Designing a minibinder against a cyanobacterial carrier domain

A tryptophan sits within a helical surface of this target, a carrier domain-containing protein from Cyanobacteriota, with small side chains and several acidic ones nearby. An 84-residue minibinder lays its strands across that surface. None of these binders has been made or tested, so every structure and outcome is computed.

Target sequence: MKIQNQTTESNTNASSITTEDIQAWLVSYLAELLEISPEKIDVKVNFDRYGLDSSAAISLLSDLSVYIGCDIDPDSLYHYPTIERLTRYLGELEEITL

Starting binder: SPYIMFKRDGYRYLFELFEEDGKYYLRGYRFDKNGNVAKKTVEITEEEAEILEEIANPPDPNMTKDEAFEKFKKVFGDRFFANQ

Modelled complex:
Amino acid sequence: MKIQNQTTESNTNASSITTEDIQAWLVSYLAELLEISPEKIDVKVNFDRYGLDSSAAISLLSDLSVYIGCDIDPDSLYHYPTIERLTRYLGELEEITL
Amino acid sequence: SPYIMFKRDGYRYLFELFEEDGKYYLRGYRFDKNGNVAKKTVEITEEEAEILEEIANPPDPNMTKDEAFEKFKKVFGDRFFANQ
């Protein structure tokens, strides 16, 4: 099943990924991992309150780096422990790179 | 803003309702495991936004995920999902 009006083999265009897109990815990722409705994900709540252990945090950052197309410091969740803080930080990195 | 998620055919779909300049919009994402994304935004009516809110927070707590998807597809499917 495909979303109409969107077909792309390439999603590496840096101008096509916004902070809103990163937040959407994180909300849906965490909702899938926790098997809860995305409405129950609060972007201001620390990841550890959702029971995200170190192994899951590493996997999250690895999968996120594939999505955004750049390396992410493995300590990022200690420095930016909520979806809101992490997306703000990553959005600033995207603006700097071009 | 309410989010609605569906998982179908190896894809994760996320739909976000938002309002801008007094108009309602629905932004859909399709994520795959390889980092690919498809994205589309459409303008919707206030009545359609109310339907989306009910799908996201159903008054019947026993609504299944399949029932929610069928309700979503009935209203929004032609705008987001290709025929076939």
């Amino acid at each position: 099943m495909k979303i109409q009006n969107q077909t792309t083999e390439s999603n590496t265009n840096a101008s096509s990924i916004t902070t809103e897109d990163i937040q959407a990815w994180l909300v849906s990722y965490l909702a899938e991992l926790l098997e809860i409705s995305p409405e129950k994900i609060d972007v201001k709540v620390n990841f550890d309150r959702y029971g995200l252990d170190s192994s899951a945090a590493i996997s999250l950052l690895s999968d996120l780096s594939v999505y955004i197309g750049c390396d992410i410091d493995p300590d990022s969740l200690y420095h930016y422990p909520t979806i809101e803080r992490l997306t703000r930080y990553l959005g600033e990195l995207e603006e700097i790179t071009l | 803003s309410p989010y609605i998620m569906f998982k179908r055919d190896g894809y994760r779909y996320l739909f976000e309702l938002f309002e801008e300049d007094g108009k309602y919009y629905l932004r859909g994402y399709r994520f795959d495991k390889n980092g690919n994304v498809a994205k589309k935004t459409v303008e919707i009516t206030e009545e359609e936004a109310e339907i989306l809110e009910e799908i996201a927070n159903p008054p019947d707590p026993n609504m299944t995920k399949d029932e929610a998807f069928e309700k979503f597809k009935k209203v929004f499917g032609d705008r987001f999902f290709a025929n076939q």

Each candidate carries one mutation in the binder and is compared with the baseline, the best design so far.

Problem: Binder R12 hydrogen-bonds to target S28, lies against target Y29 and forms a salt bridge with target E32. R12N would impair recognition. True?

Solution: True, recognition is predicted to suffer. No reliable pose emerges, probably because asparagine lacks arginine's reach and charge.

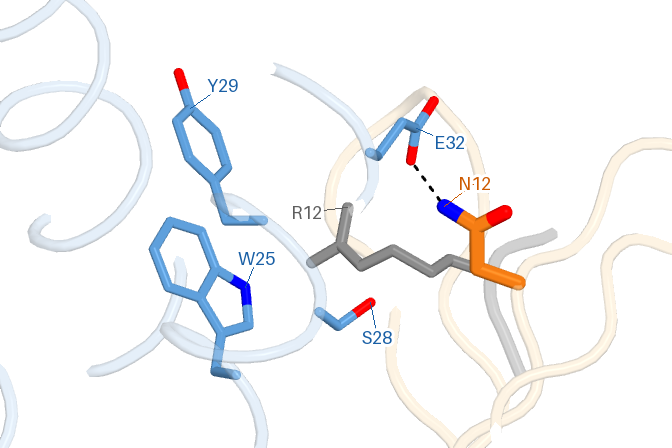
R12N near target S28, Y29 and E32, with the old side chain gray, the new one orange and target residues blue. These views use one predicted model apiece and draw its polar contacts as dashes; the description keeps to bonds found in a majority of the models.

Problem: Binder K7, on the first strand, rests against target E32 and forms a salt bridge with it. What would you expect K7L to do to binding?

Solution: Strengthen it, the prediction says, so K7L joins the baseline. Leucine keeps the contact without the salt bridge. Nonpolar packing may suffice where binder R12 already pairs with that glutamate.

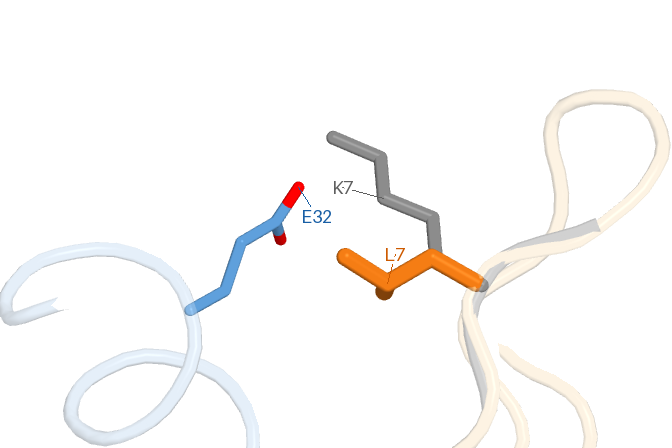
K7L beside target E32.

Problem: Binder R12 still engages target S28, Y29 and E32. Up, down or flat: binding after R12S?

Solution: Far down in the prediction, with no dependable pose. Serine can hydrogen-bond, but is presumably too short to span these three residues.

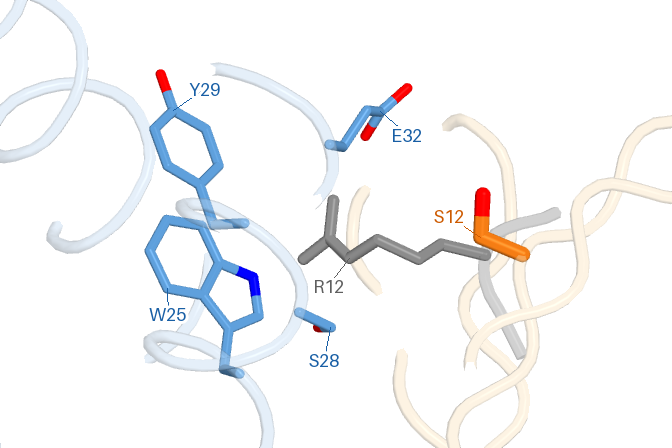
R12S overlaid on the baseline pose, near target S28, Y29 and E32.

Problem: Binder L14, on the second strand, nestles against target A24, S28 and P38. True or false: L14Q binds less tightly than the baseline.

Solution: True, predicted binding is much weaker and the pose is uncertain. Glutamine likely buries a polar amide on a patch better suited to hydrocarbon.

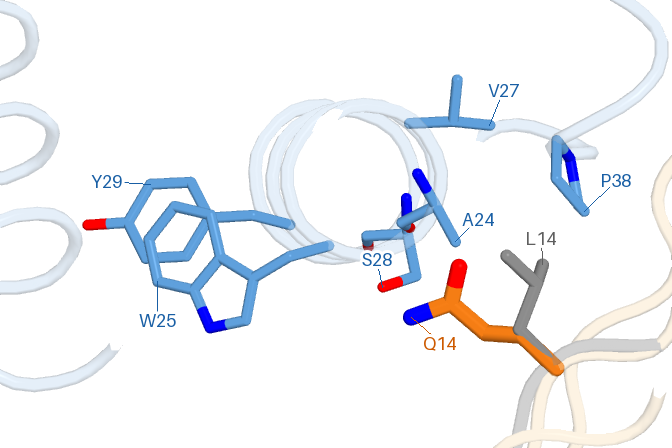
L14Q overlaid on the baseline pose, near target A24, S28 and P38.

Problem: Binder K39, on the fourth strand, makes a salt bridge with target D21. Is binding preserved, improved or reduced following K39R?

Solution: Greatly reduced in the model, which finds no convincing pose. The charge remains, so arginine's broader tip may fit poorly here.

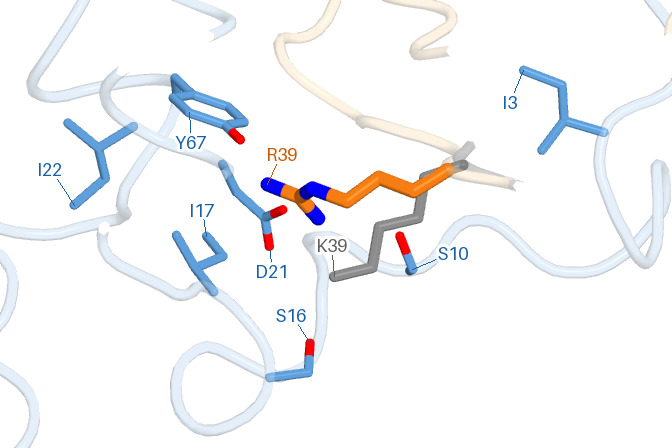
K39R overlaid on the baseline pose, near target I3, D21 and Y67.

Problem: Binder K39 also presses against target D21 as it pairs with it. K39G would impair recognition. True?

Solution: True, predicted recognition falls sharply, leaving no trustworthy pose. Glycine removes both charge and packing, and its flexibility may loosen the strand.

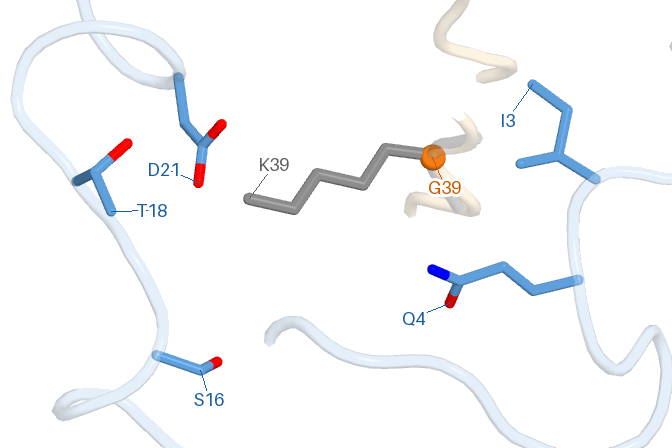
K39G overlaid on the baseline pose, near target T18 and D21.

Problem: Binder Y13 touches target M1 and hydrogen-bonds to its backbone. What, if anything, should Y13H do to binding?

Solution: It is expected to weaken it, and no firm pose appears. The smaller, more polar ring may cover the target's N-terminus less well.

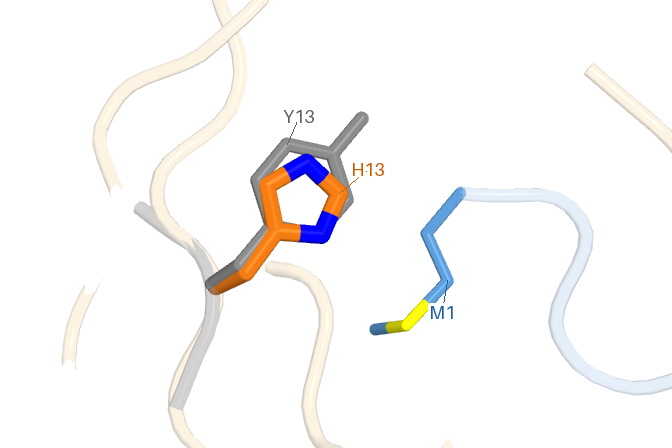
Y13H overlaid on the baseline pose, near target M1.

Problem: Binder Y29, on the third strand, hydrogen-bonds to target D21 and lies against both it and target A24. Up, down or flat after Y29R?

Solution: Computed binding goes far down, without a reliable pose. Arginine could pair with aspartate, but probably cannot replace a rigid ring that both covers the alanine and positions a hydroxyl.

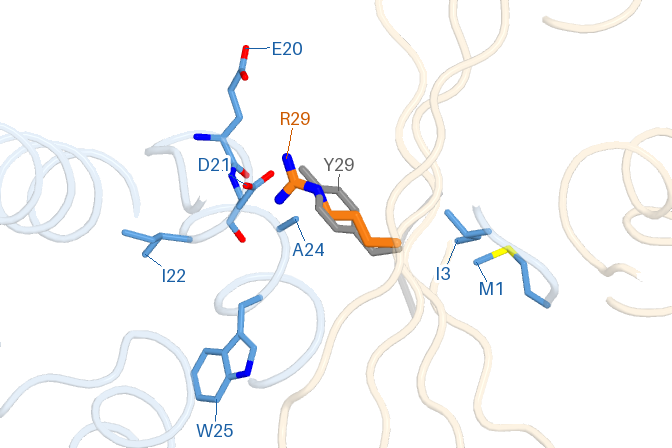
Y29R overlaid on the baseline pose, near target E20, D21 and A24.

Problem: Binder N83, in the C-terminal loop, has no steady target contact. True or false: N83D binds less tightly than the baseline.

Solution: False; predicted binding is roughly equal, and the baseline stands. The aspartate just grazes target K2, while binder Y13 loses its hydrogen bond to target M1. Neither change seems to matter much.

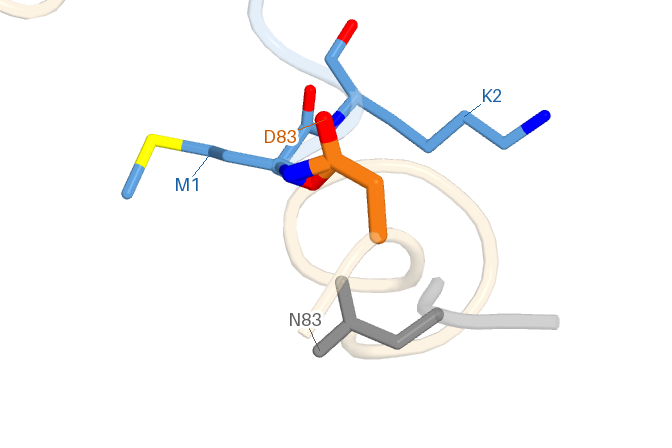
N83D near target M1 and K2.

Problem: Binder F15, on the second strand, makes no lasting contact with the target. Is binding preserved, improved or reduced following F15L?

Solution: Heavily reduced in the prediction, with the pose in doubt. Contacts do not explain this; the ring may support the binder's own fold.

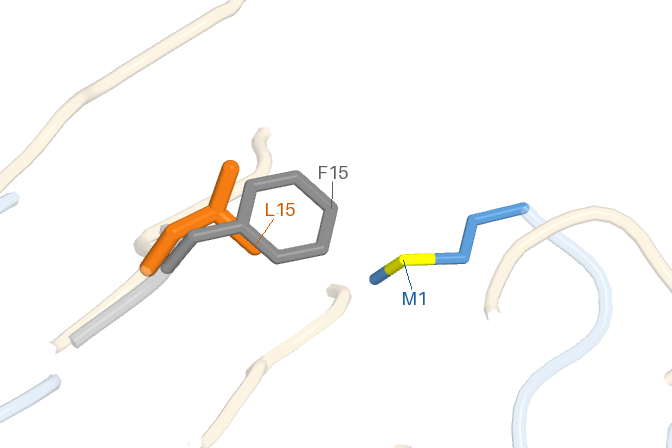
F15L overlaid on the baseline pose, near target M1.

Problem: Binder R12 reaches across target S28 and Y29 and pairs with target E32. R12D would impair recognition. True?

Solution: True, the predicted loss is large and no dependable pose remains. Aspartate is short, and its negative charge likely repels the glutamate.

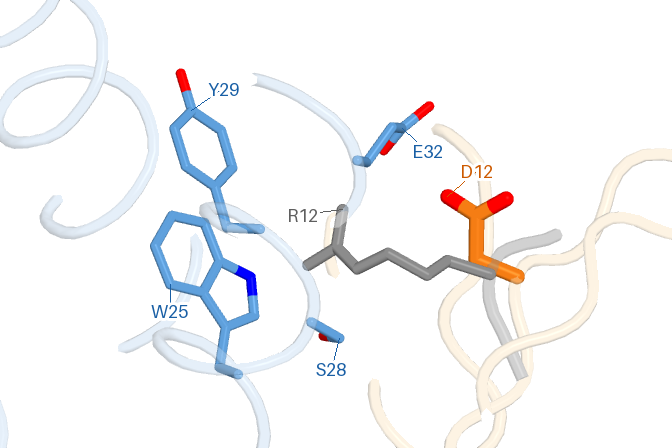
R12D overlaid on the baseline pose, near target S28, Y29 and E32.

Problem: Binder Y13 meets target M1 with packing and a hydrogen bond. What would you expect from Y13L?

Solution: Much weaker predicted binding, with no convincing pose. Histidine costs less than leucine here, suggesting that a ring matters. The hydrogen bond is an unlikely sole cause, since N83D loses it without apparent cost.

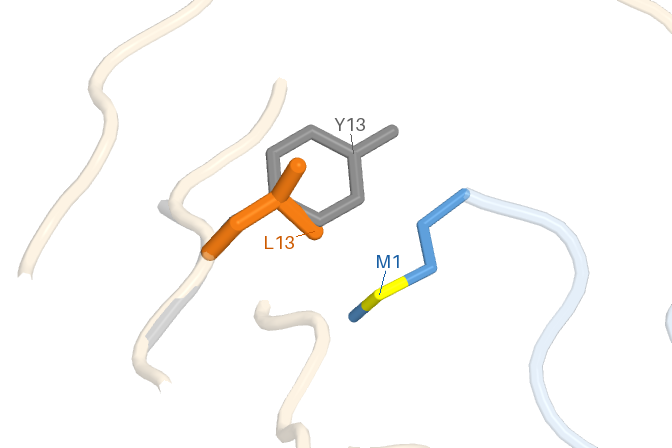
Y13L overlaid on the baseline pose, near target M1.

Problem: Binder V37, on the fourth strand, touches target Y67. Up, down or flat after V37M?

Solution: Far up in the prediction, and V37M is carried forward. Methionine keeps target Y67 and also reaches target D21, so its length probably fills space that valine leaves open. The gain comes even though binder E16 nears the like-charged target E20 and binder Y13 loses its hydrogen bond.

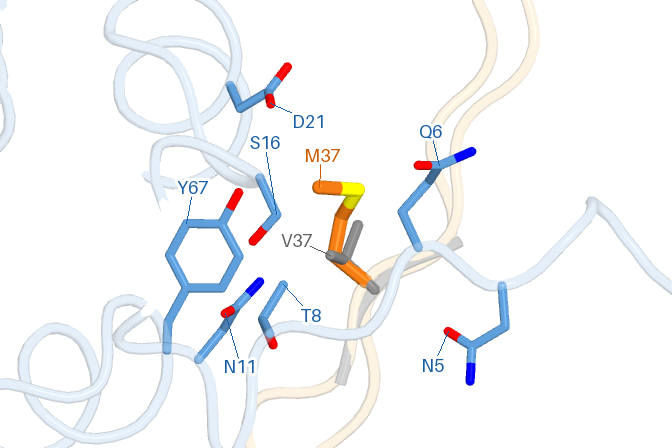
V37M near target D21 and Y67.

Problem: In this baseline, binder R12 retains its contacts with target S28, Y29 and E32. True or false: R12Y binds less tightly.

Solution: True, far less tightly in the model, and no pose is secure. Tyrosine offers bulk and a hydroxyl but no charge. All four replacements suggest a need for length and positive charge together.

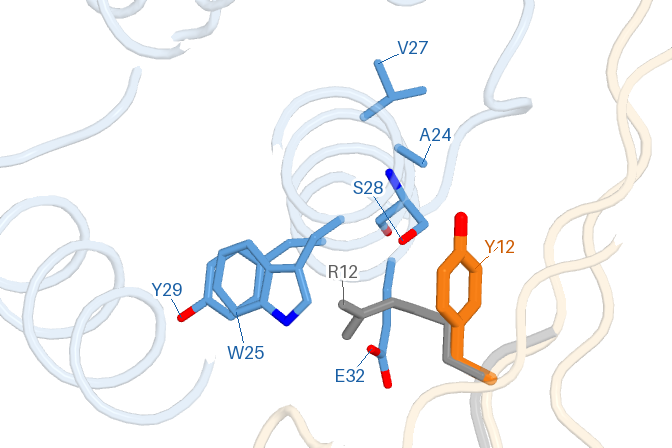
R12Y overlaid on the baseline pose, near target S28, Y29 and E32.

Problem: Binder P2, on the first strand, only brushes target E39. Is binding preserved, improved or reduced following P2R?

Solution: Improved, as predicted by the model, so P2R enters the baseline. Arginine now lies against target E39. No salt bridge appears, though the opposite charges may add to the benefit of fuller contact.

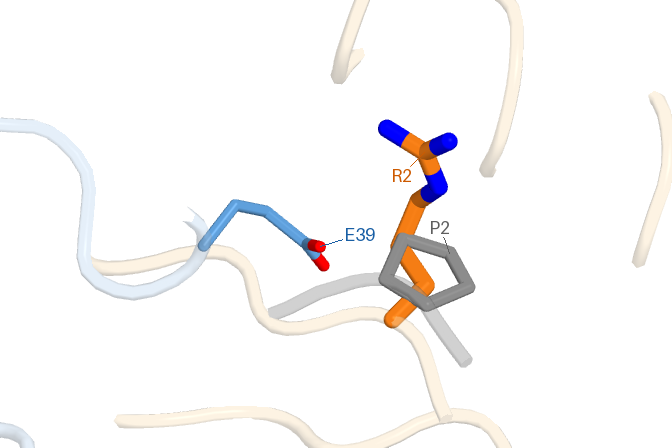
P2R beside target E39.

Problem: Binder Q84, at the end of the chain, rests against target K2. Q84Y would impair recognition. True?

Solution: Not true; predicted recognition stays about steady, and the baseline keeps Q84. The pose shifts, tyrosine finds no lasting partner, and binder A38 leaves target I3. These peripheral contacts seem dispensable.

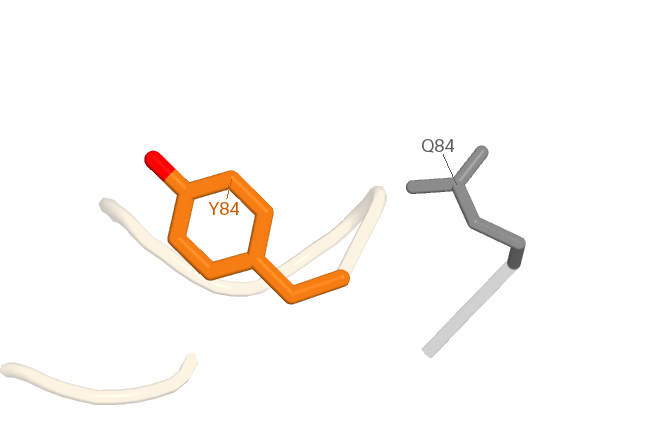
Q84Y with the old binder overlaid on the new pose, and no target residue close enough to draw.

Problem: Binder F31, on the third strand, sits against target A24, W25 and Y67. What should F31L do to binding?

Solution: It is predicted to weaken it greatly, leaving the pose uncertain. Leucine is also hydrophobic, but probably lacks the broad, flat face needed against two aromatic residues.

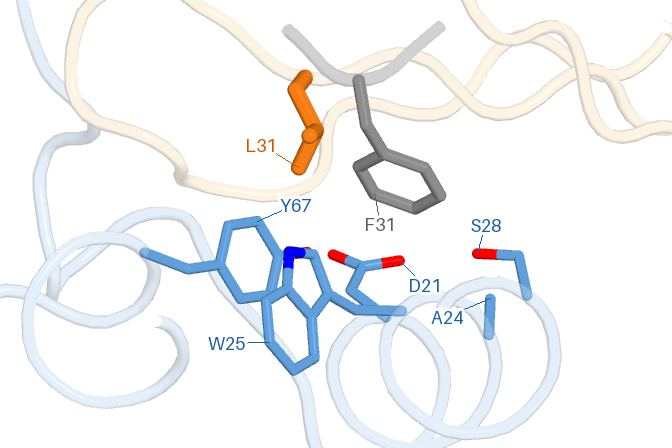
F31L overlaid on the baseline pose, near target A24, W25 and Y67.

Problem: Binder M37 touches target D21 and Y67. Up, down or flat after M37V?

Solution: Far down in the prediction, so methionine stays. Valine keeps target Y67 but loses target D21, and a hydrogen bond gained between binder Y3 and target Q23 does not compensate. The reversal supports the idea that reach matters here.

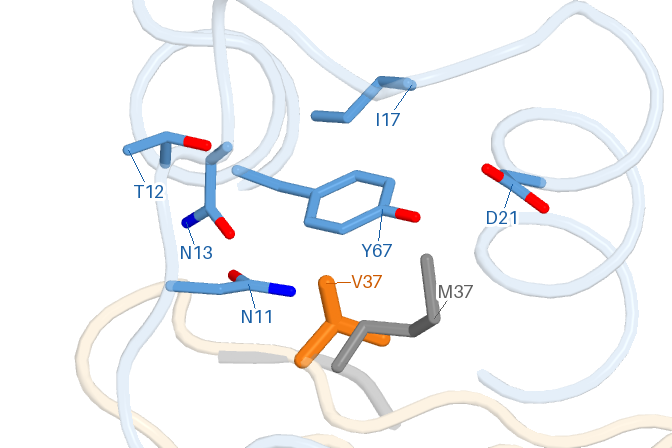
M37V near target D21 and Y67.

The best design overall is P2R+K7L+V37M. It is predicted to bind far better than the start, and its interface is modelled with confidence.

Final binder: SRYIMFLRDGYRYLFELFEEDGKYYLRGYRFDKNGNMAKKTVEITEEEAEILEEIANPPDPNMTKDEAFEKFKKVFGDRFFANQ

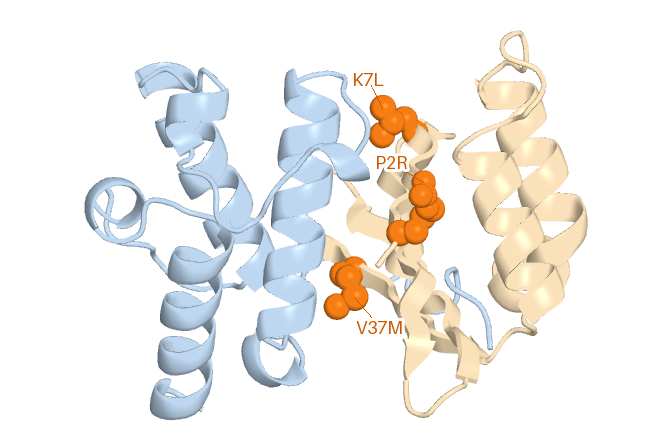
The final complex, with the target pale blue, the binder pale orange and side chains that differ from the start as orange spheres.

What does this target want? The predictions favor nonpolar cover for its helical surface: an aromatic ring at binder 31 against target W25 and Y67, leucine at binder 14 over target A24, S28 and P38, and a long, flexible methionine at binder 37 between target D21 and Y67. Binder Y3 and M5 extend the cover around target P38, though neither is varied here.

For the acidic residues, the predictions favor particular shapes. Target E32 is best served by arginine at binder 12 with leucine at binder 7, target D21 by lysine at binder 39 and tyrosine at binder 29, and target E39 by arginine at binder 2. They also favor keeping binder Y13 and F15, both of which touch target I3 in the final model, while binder 83 and 84 appear tolerant.

The changes to avoid, by these predictions, are trading the aromatic rings for leucine, putting a polar group at binder 14, shortening binder 37, and removing the charge at binder 12 or 39. An acidic neighbor does not guarantee that arginine will suit, as binder 29 and 39 illustrate.